# Nanobody variants against a bacterial DUF6881 domain-containing protein

The nanobody covered a mixed surface on its target, a bacterial DUF6881 domain-containing protein: strands bearing nonpolar side chains, a short helix, and loops rich in acidic residues.

Target sequence: MNYILVEWIHDLPDEPSLLLSELDQQQNEVRKIEVFPNGKVGYASSGFEVGGTRLSIEPIPDLNEIASDPQFKPRYISKEEFEKFWNENVIR

Starting nanobody: QLQLVESGGGLVQAGGSLRLSCTASGSAYSMGWFRQGPGKEREFVAVIYLQTGSTYYVDSVKGRFTISRDNAKNTLYLQMNSLKSEDTAVYYCAALEYILSQTDYWGKGTRVTVSS

Predicted complex (target, then binder):
């Protein structure tokens, strides 16, 4: 599993400004967290979708592909960093 | 808002070839093909990232299918060679305006039937 965080710099009210993804070996999303400009959070896994967020049905490209557009600032994160965001936002 | 129109589907014998086309009404960041076989969920087939030209394929079609784009015509192609009965599906063109957008656009699909 790889874990990524992407900052998306834009003026679009209905697109996320921060995206976190858990990726399998084929770059398919297994879990996703999105933070929107209004501060609301969406999240998704294979079993559920909340806040209008859904898993990508196509593989997530390599970080170099994402970063080719300067409005996106991707980086790898740890599993522990992803789990912290997930546990803070998923209803228990 | 972005409209996608597929064409080129049809009946073809196993081992044959078929080329699908998808015309887009506007700009996209990525374009790709998805398919849904009888009684199956929709699955990813191939994508091209229009800024870099990078392509990705699902393993089951690798080496048999080729995705490409004619920028001048704003048209996406899927060349399907060595077709198998398991390739029978409705093929959908899809596009994203932004690489990680939650908003995606879908065509209505074109049917491909591979007979034995």
């Amino acid at each position: 599993m790889n874990y990524i965080l992407v900052e998306w710099i834009h003026d679009l009210p209905d697109e996320p400004s921060l995206l976190l993804s858990e990726l399998d070996q084929q770059q398919n999303e297994v879990r996703k967290i999105e933070v929107f400009p209004n501060g609301k959070v969406g999240y998704a896994s294979s079993g559920f979708e909340v806040g209008g967020t859904r898993l990508s049905i196509e593989p997530i490209p390599d970080l170099n592909e994402i970063a080719s557009d300067p409005q996106f600032k991707p980086r790898y994160i740890s599993k522990e960093e992803f789990e912290k965001f997930w546990n803070e936002n998923v209803i228990r | 808002q972005l409209q996608l129109v597929e064409s080129g589907g049809g009946l073809v014998q196993a081992g044959g070839s078929l080329r699908l086309s998808c015309t887009a009404s506007g700009s996209a960041y990525s374009m790709g093909w998805f398919r849904q076989g009888p009684g199956k969920e929709r699955e990813f087939v191939a994508v091209i990232y229009l800024q870099t030209g990078s392509t990705y394929y699902v393993d089951s079609v690798k080496g048999r299918f080729t995705i490409s784009r004619d920028n001048a015509k704003n048209t996406l192609y899927l060349q399907m060679n060595s077709l198998k009965s398991e390739d029978t599906a409705v093929y959908y063109c899809a596009a994203l305006e932004y690489i990680l957008s939650q908003t995606d656009y879908w065509g209505k699909g074109t049917r491909v039937t591979v007979s034995s």

All structures and changes in binding were computed, and none was measured in the laboratory. Each round was compared with the reference, the best design up to that point. Numbering is sequential along each chain and follows no antibody scheme, and residues belong to the binder unless marked as the target's.

## Polar contacts with the target's loops and helix

In round 1, lysine in place of Gln51, with glycine in place of Asp104, was expected to leave affinity about the same. Position 51 traded a hydrogen bond to the backbone of target Ser68 for a salt bridge with target Asp69, while position 104 lost its salt bridge with target Arg54. The effects may have cancelled, or both may have been small. Neither substitution was kept.

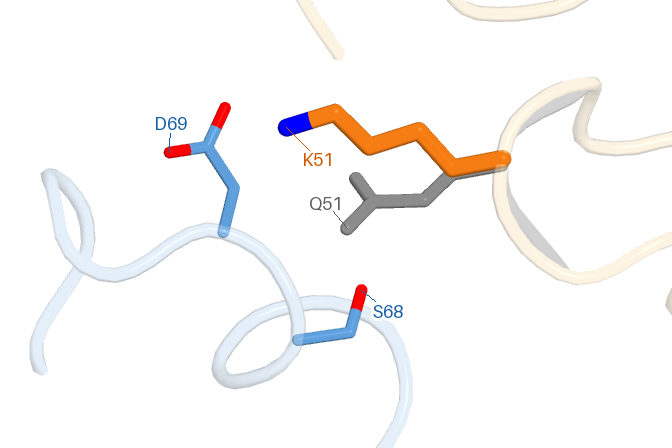
Lysine (orange) in place of Gln51 (gray), with target Ser68 and Asp69 (blue). Throughout, dashed lines are the polar contacts of just the one model drawn; the discussion ignores those that don't recur across predictions.

With valine in place of Ser101 in round 2, predicted engagement of the target persisted essentially unchanged. A hydrogen bond to target Glu15 gave way to packing against target Trp8, and Leu100 gained a backbone hydrogen bond to target Lys32. The new contacts may have offset the lost ones, and the reference stood.

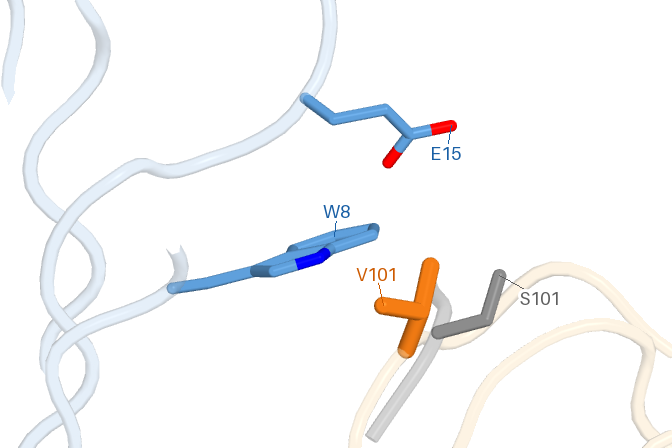
Valine in place of Ser101, with target Trp8 and Glu15.

Serine in place of Gln102, in round 3, was neutral for modelled binding and was not retained. Serine preserved the backbone hydrogen bond to target Arg54 but gave up contacts with target Glu15 and Glu34, which therefore appeared dispensable.

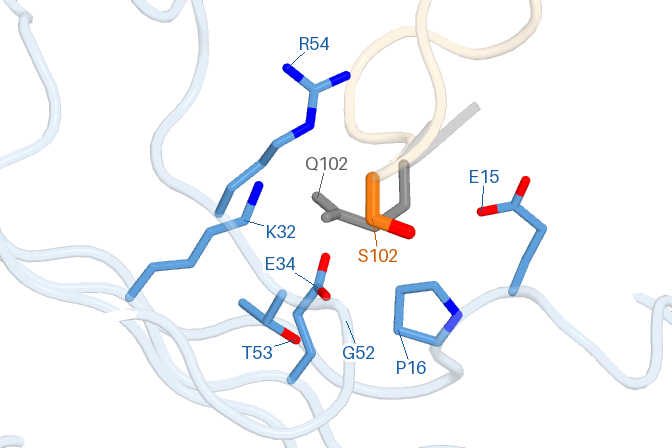
Serine in place of Gln102, with target Glu15, Glu34 and Arg54.

In round 4, lysine in place of Tyr29 was expected to raise affinity. Tyrosine had only grazed the target's helix and the adjoining Asp69, whereas lysine formed a salt bridge with that aspartate. A flexible, positive side chain probably suited this acidic edge, and the variant became the reference.

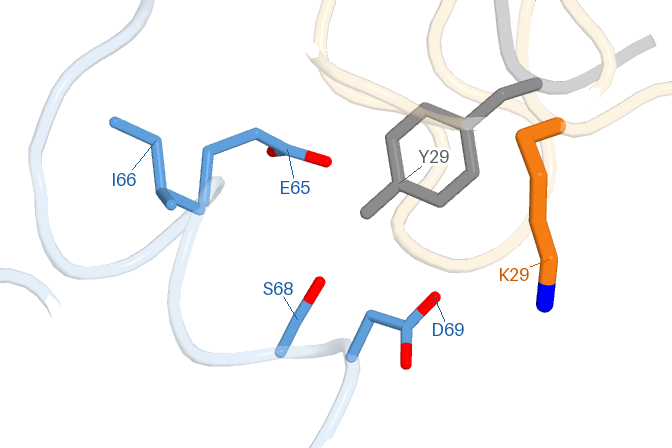
Lysine in place of Tyr29, with target Glu65, Ser68 and Asp69.

Round 5 put leucine in place of Lys29 and asparagine in place of Tyr98, and predicted engagement waned sharply. The substitutions removed the charge paired with target Asp69 and the ring resting on target Trp8 and Leu12. The variant could not be placed reliably, and either loss could have been responsible.

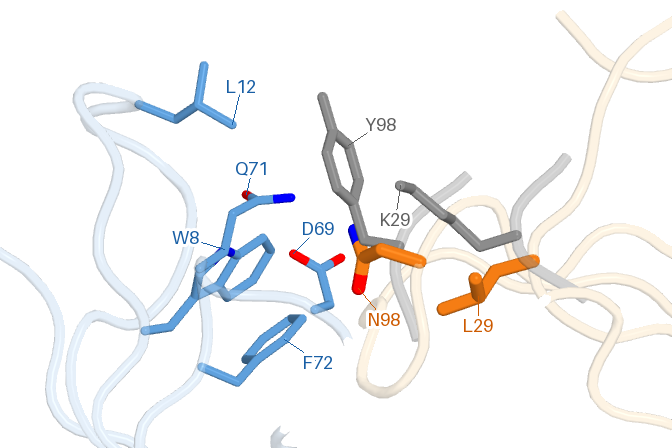
Leucine in place of Lys29 and asparagine in place of Tyr98, with target Trp8, Leu12 and Asp69.

Glutamine in place of Thr52 helped modelled binding in round 6. Like threonine, it lay against target Glu65 and hydrogen-bonded to it, now through the backbone, but it also reached target Ser68. Ser30 and Tyr49 gained hydrogen bonds to target Glu58, and Tyr49 to the backbone of target Pro59, so the benefit may have been partly indirect. Gln52 joined Lys29 in the reference.

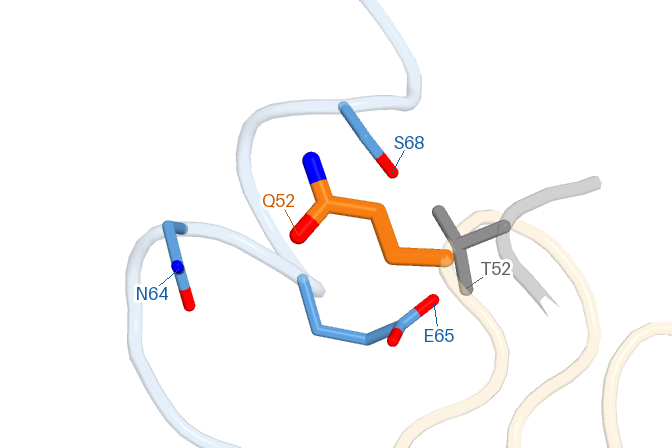
Glutamine in place of Thr52, with target Glu65 and Ser68.

## Along the target loop from Gly52 to Asp62

In round 7, leucine in place of Val47 was expected to lower affinity greatly. Valine had made only glancing contact with target Glu58 and Pro59, and the variant yielded no dependable complex. The contacts did not explain so large a loss.

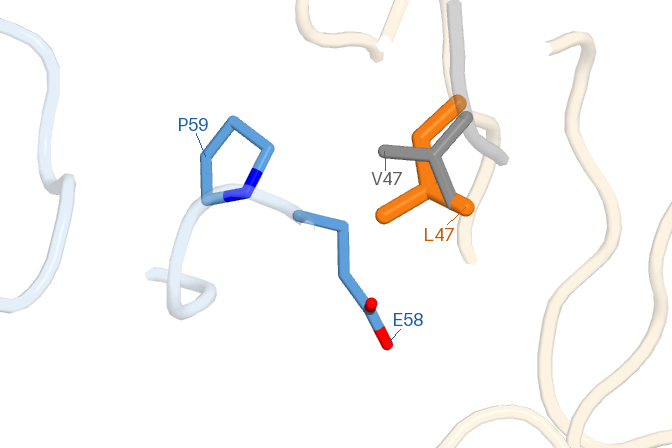
Leucine in place of Val47, with target Glu58 and Pro59.

With methionine in place of Thr103 in round 8, predicted engagement fell steeply. Threonine had rested against target Ile57, and the variant's position on the target was uncertain. The longer side chain may not have fitted there.

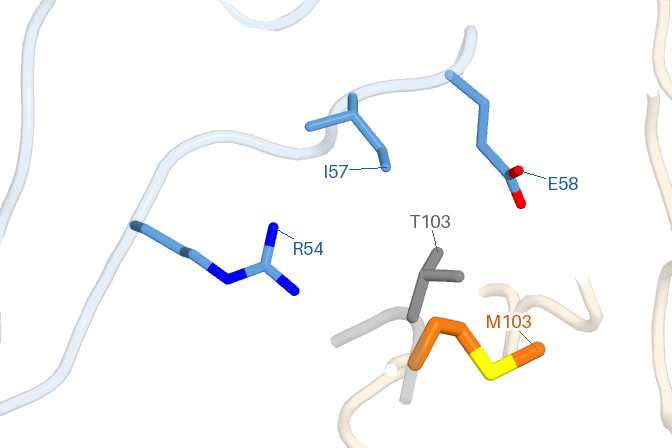
Methionine in place of Thr103, laid onto the earlier design's pose, with target Arg54, Ile57 and Glu58.

Alanine in place of Gln51, with proline in place of Gln102, badly hurt modelled binding in round 9. Gln51 had contacted target Glu65 and Ser68, and Gln102 target Gly52 and Arg54. The binder now sat differently, with Pro102 against target Glu58 and Ala51 lacking any lasting contact. Proline may have distorted its loop, but its effect was not isolated.

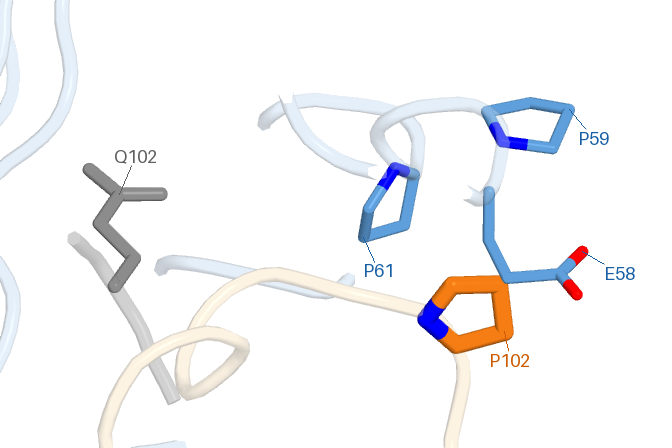
Proline in place of Gln102, with the old binder laid onto the new pose beside target Glu58, Pro59 and Pro61.

In round 10, glutamine in place of Leu96 was expected to raise affinity. Both residues merely brushed target Glu58, so direct contact did not explain the gain, although an amide may suit that acidic neighbour better. Elsewhere, Tyr98 gained packing against target Gln71, and Ile99 against target Ile66. Gln96 was carried forward.

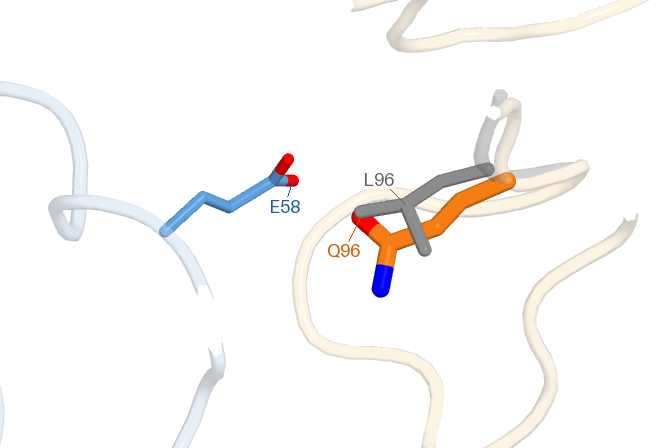
Glutamine in place of Leu96, with target Glu58.

With histidine in place of Tyr56 in round 11, computed engagement waned markedly. Tyrosine had lain across target Pro59 and Pro61 and hydrogen-bonded to the backbone of target Asp62. Histidine retained only the contact with target Pro59, probably because it was too short to span this stretch.

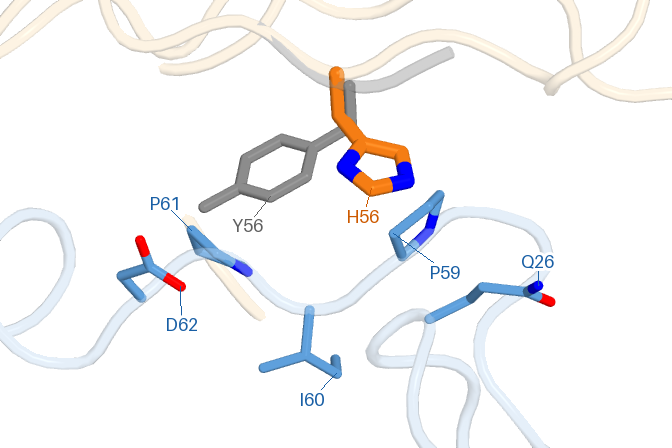
Histidine in place of Tyr56, with target Pro59, Pro61 and Asp62.

Histidine in place of Gln102 was neutral for predicted binding in round 12. It kept the hydrogen bond to target Glu34 and exchanged contacts with target Gly52 and Arg54 for others with target Glu15, Pro16 and Phe36. As with serine, different contacts seemed to serve equally well, and Gln102 stayed.

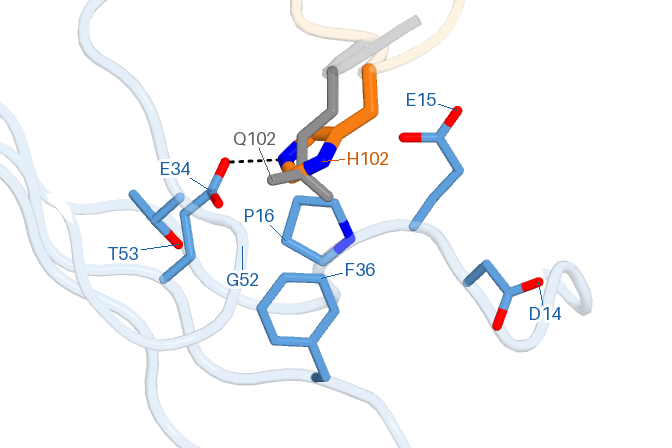
Histidine in place of Gln102, with target Glu15, Pro16, Glu34 and Phe36.

In round 13, tryptophan in place of Tyr49, with asparagine in place of Gln52, was expected to lower affinity substantially. Tryptophan still lay against target Pro61 and Glu65 but lacked tyrosine's hydrogen bonds to target Glu58 and Pro59. The shorter asparagine no longer reached target Ser68, and Tyr56 lost its hold on target Pro61 and Asp62. Either substitution could have caused the decline.

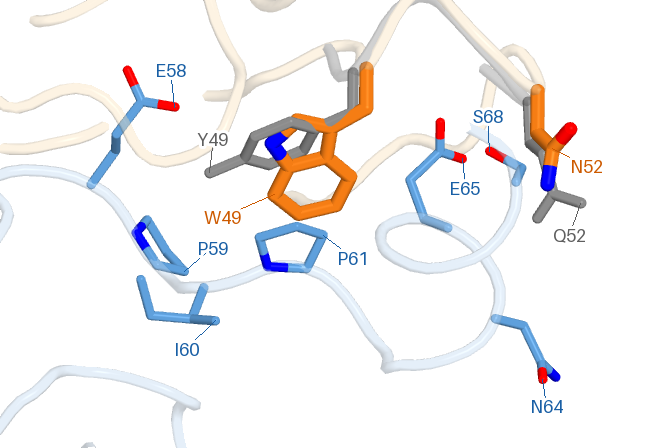
Tryptophan in place of Tyr49 and asparagine in place of Gln52, with target Glu58, Pro59, Glu65 and Ser68.

## The nonpolar patch around target Trp8 and Phe72

Round 14 put valine in place of Tyr98 and tyrosine in place of Leu100, and predicted engagement waned. Valine kept target Trp8 and reached target Phe72 but lost target Leu12 and Gln71. Tyr100 occupied leucine's site among target Val6, Ile66 and Phe72. Reduced coverage at position 98 or a bulkier, more polar group at 100 may have mattered, but the two were not separated.

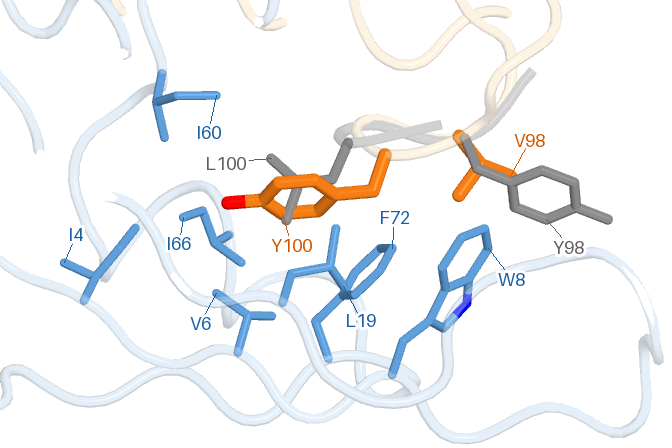
Valine in place of Tyr98 and tyrosine in place of Leu100, with target Val6, Trp8, Ile66 and Phe72.

Glutamate in place of Leu100 severely hurt modelled binding in round 15. Leucine had nestled among target Val6, Ile60, Ile66 and Phe72, whereas glutamate touched target Leu19 and lay near the like charge of target Glu29. Burying a carboxylate in nonpolar surroundings, close to another, was probably costly.

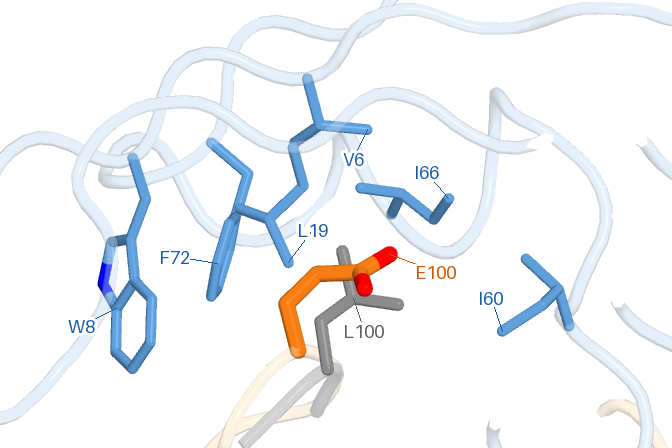
Glutamate in place of Leu100, with target Val6, Leu19, Ile60, Ile66 and Phe72.

## Around target Arg54 and Glu58

In round 16, lysine in place of Gln96, with glutamine in place of Asp104, was expected to raise affinity. The outgoing residues had scarcely met the target in the reference. Lys96 formed a salt bridge with target Glu58, and Gln104 hydrogen-bonded to the same residue. Adding a positive charge and removing a negative one plausibly suited this site, though neither could be credited alone. Both entered the reference.

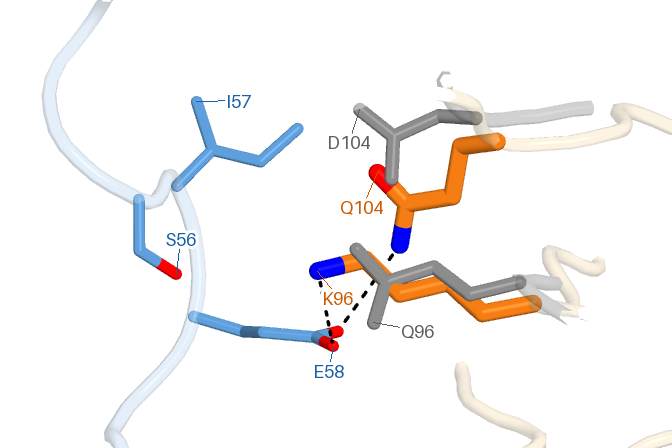
Lysine in place of Gln96 and glutamine in place of Asp104, with target Ile57 and Glu58.

With tryptophan in place of Gln102 in round 17, predicted engagement dropped sharply. Glutamine had fitted along target Gly52, Thr53 and Arg54, and the variant gave no trustworthy bound arrangement. Since serine and histidine had been tolerated in earlier references, the indole was probably too large.

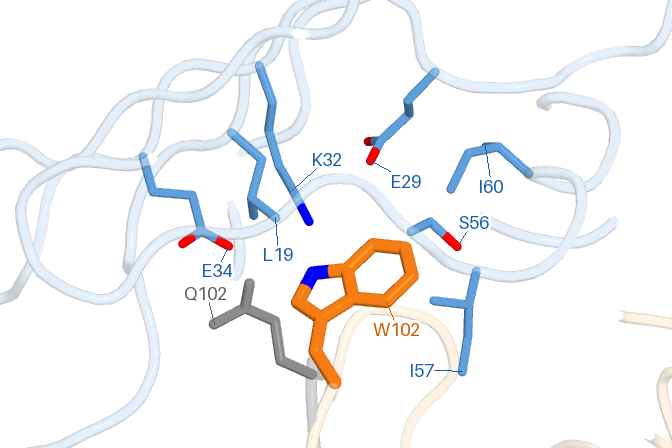
Tryptophan in place of Gln102, laid onto the earlier design's pose, with target Lys32, Glu34 and Ile57.

## The interface as a whole

The round 16 variant ranked best overall, with predicted binding far better than that of the starting nanobody. It differed from the start by Lys29, Gln52, Lys96 and Gln104.

Final nanobody: QLQLVESGGGLVQAGGSLRLSCTASGSAKSMGWFRQGPGKEREFVAVIYLQQGSTYYVDSVKGRFTISRDNAKNTLYLQMNSLKSEDTAVYYCAAKEYILSQTQYWGKGTRVTVSS

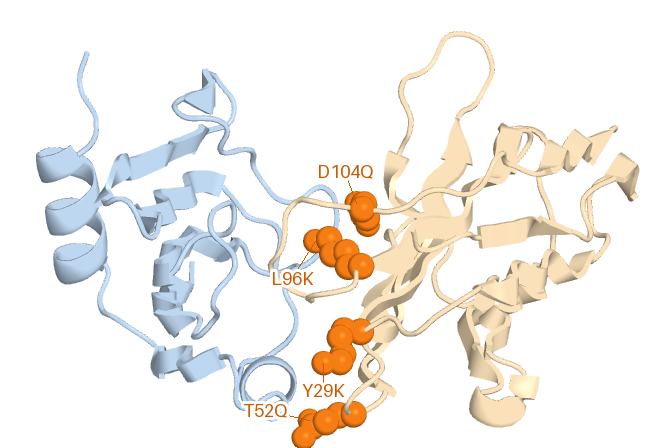
The final complex, with the target pale blue, the binder pale orange and side chains that differ from the start as orange spheres.

The predictions favored a binder that covered the nonpolar patch around target Val6, Trp8, Ile66 and Phe72 with Tyr98, Ile99 and Leu100. Along the target's Glu58 to Asp62 stretch, they favored tyrosines that both packed and hydrogen-bonded, clearly at position 56 and less certainly at 49. At the acidic edges, they favored lysine at 29 facing target Asp69, glutamine at 52 against the target's helix, and the pairing of Lys96 and Gln104 at target Glu58.

Position 102 accepted glutamine, serine or histidine, but the predictions argued against tryptophan and possibly proline there. They also disfavored a negative charge at 100 and a shorter ring at 56, and preferred compact valine at 47 and threonine at 103 to the longer side chains tried.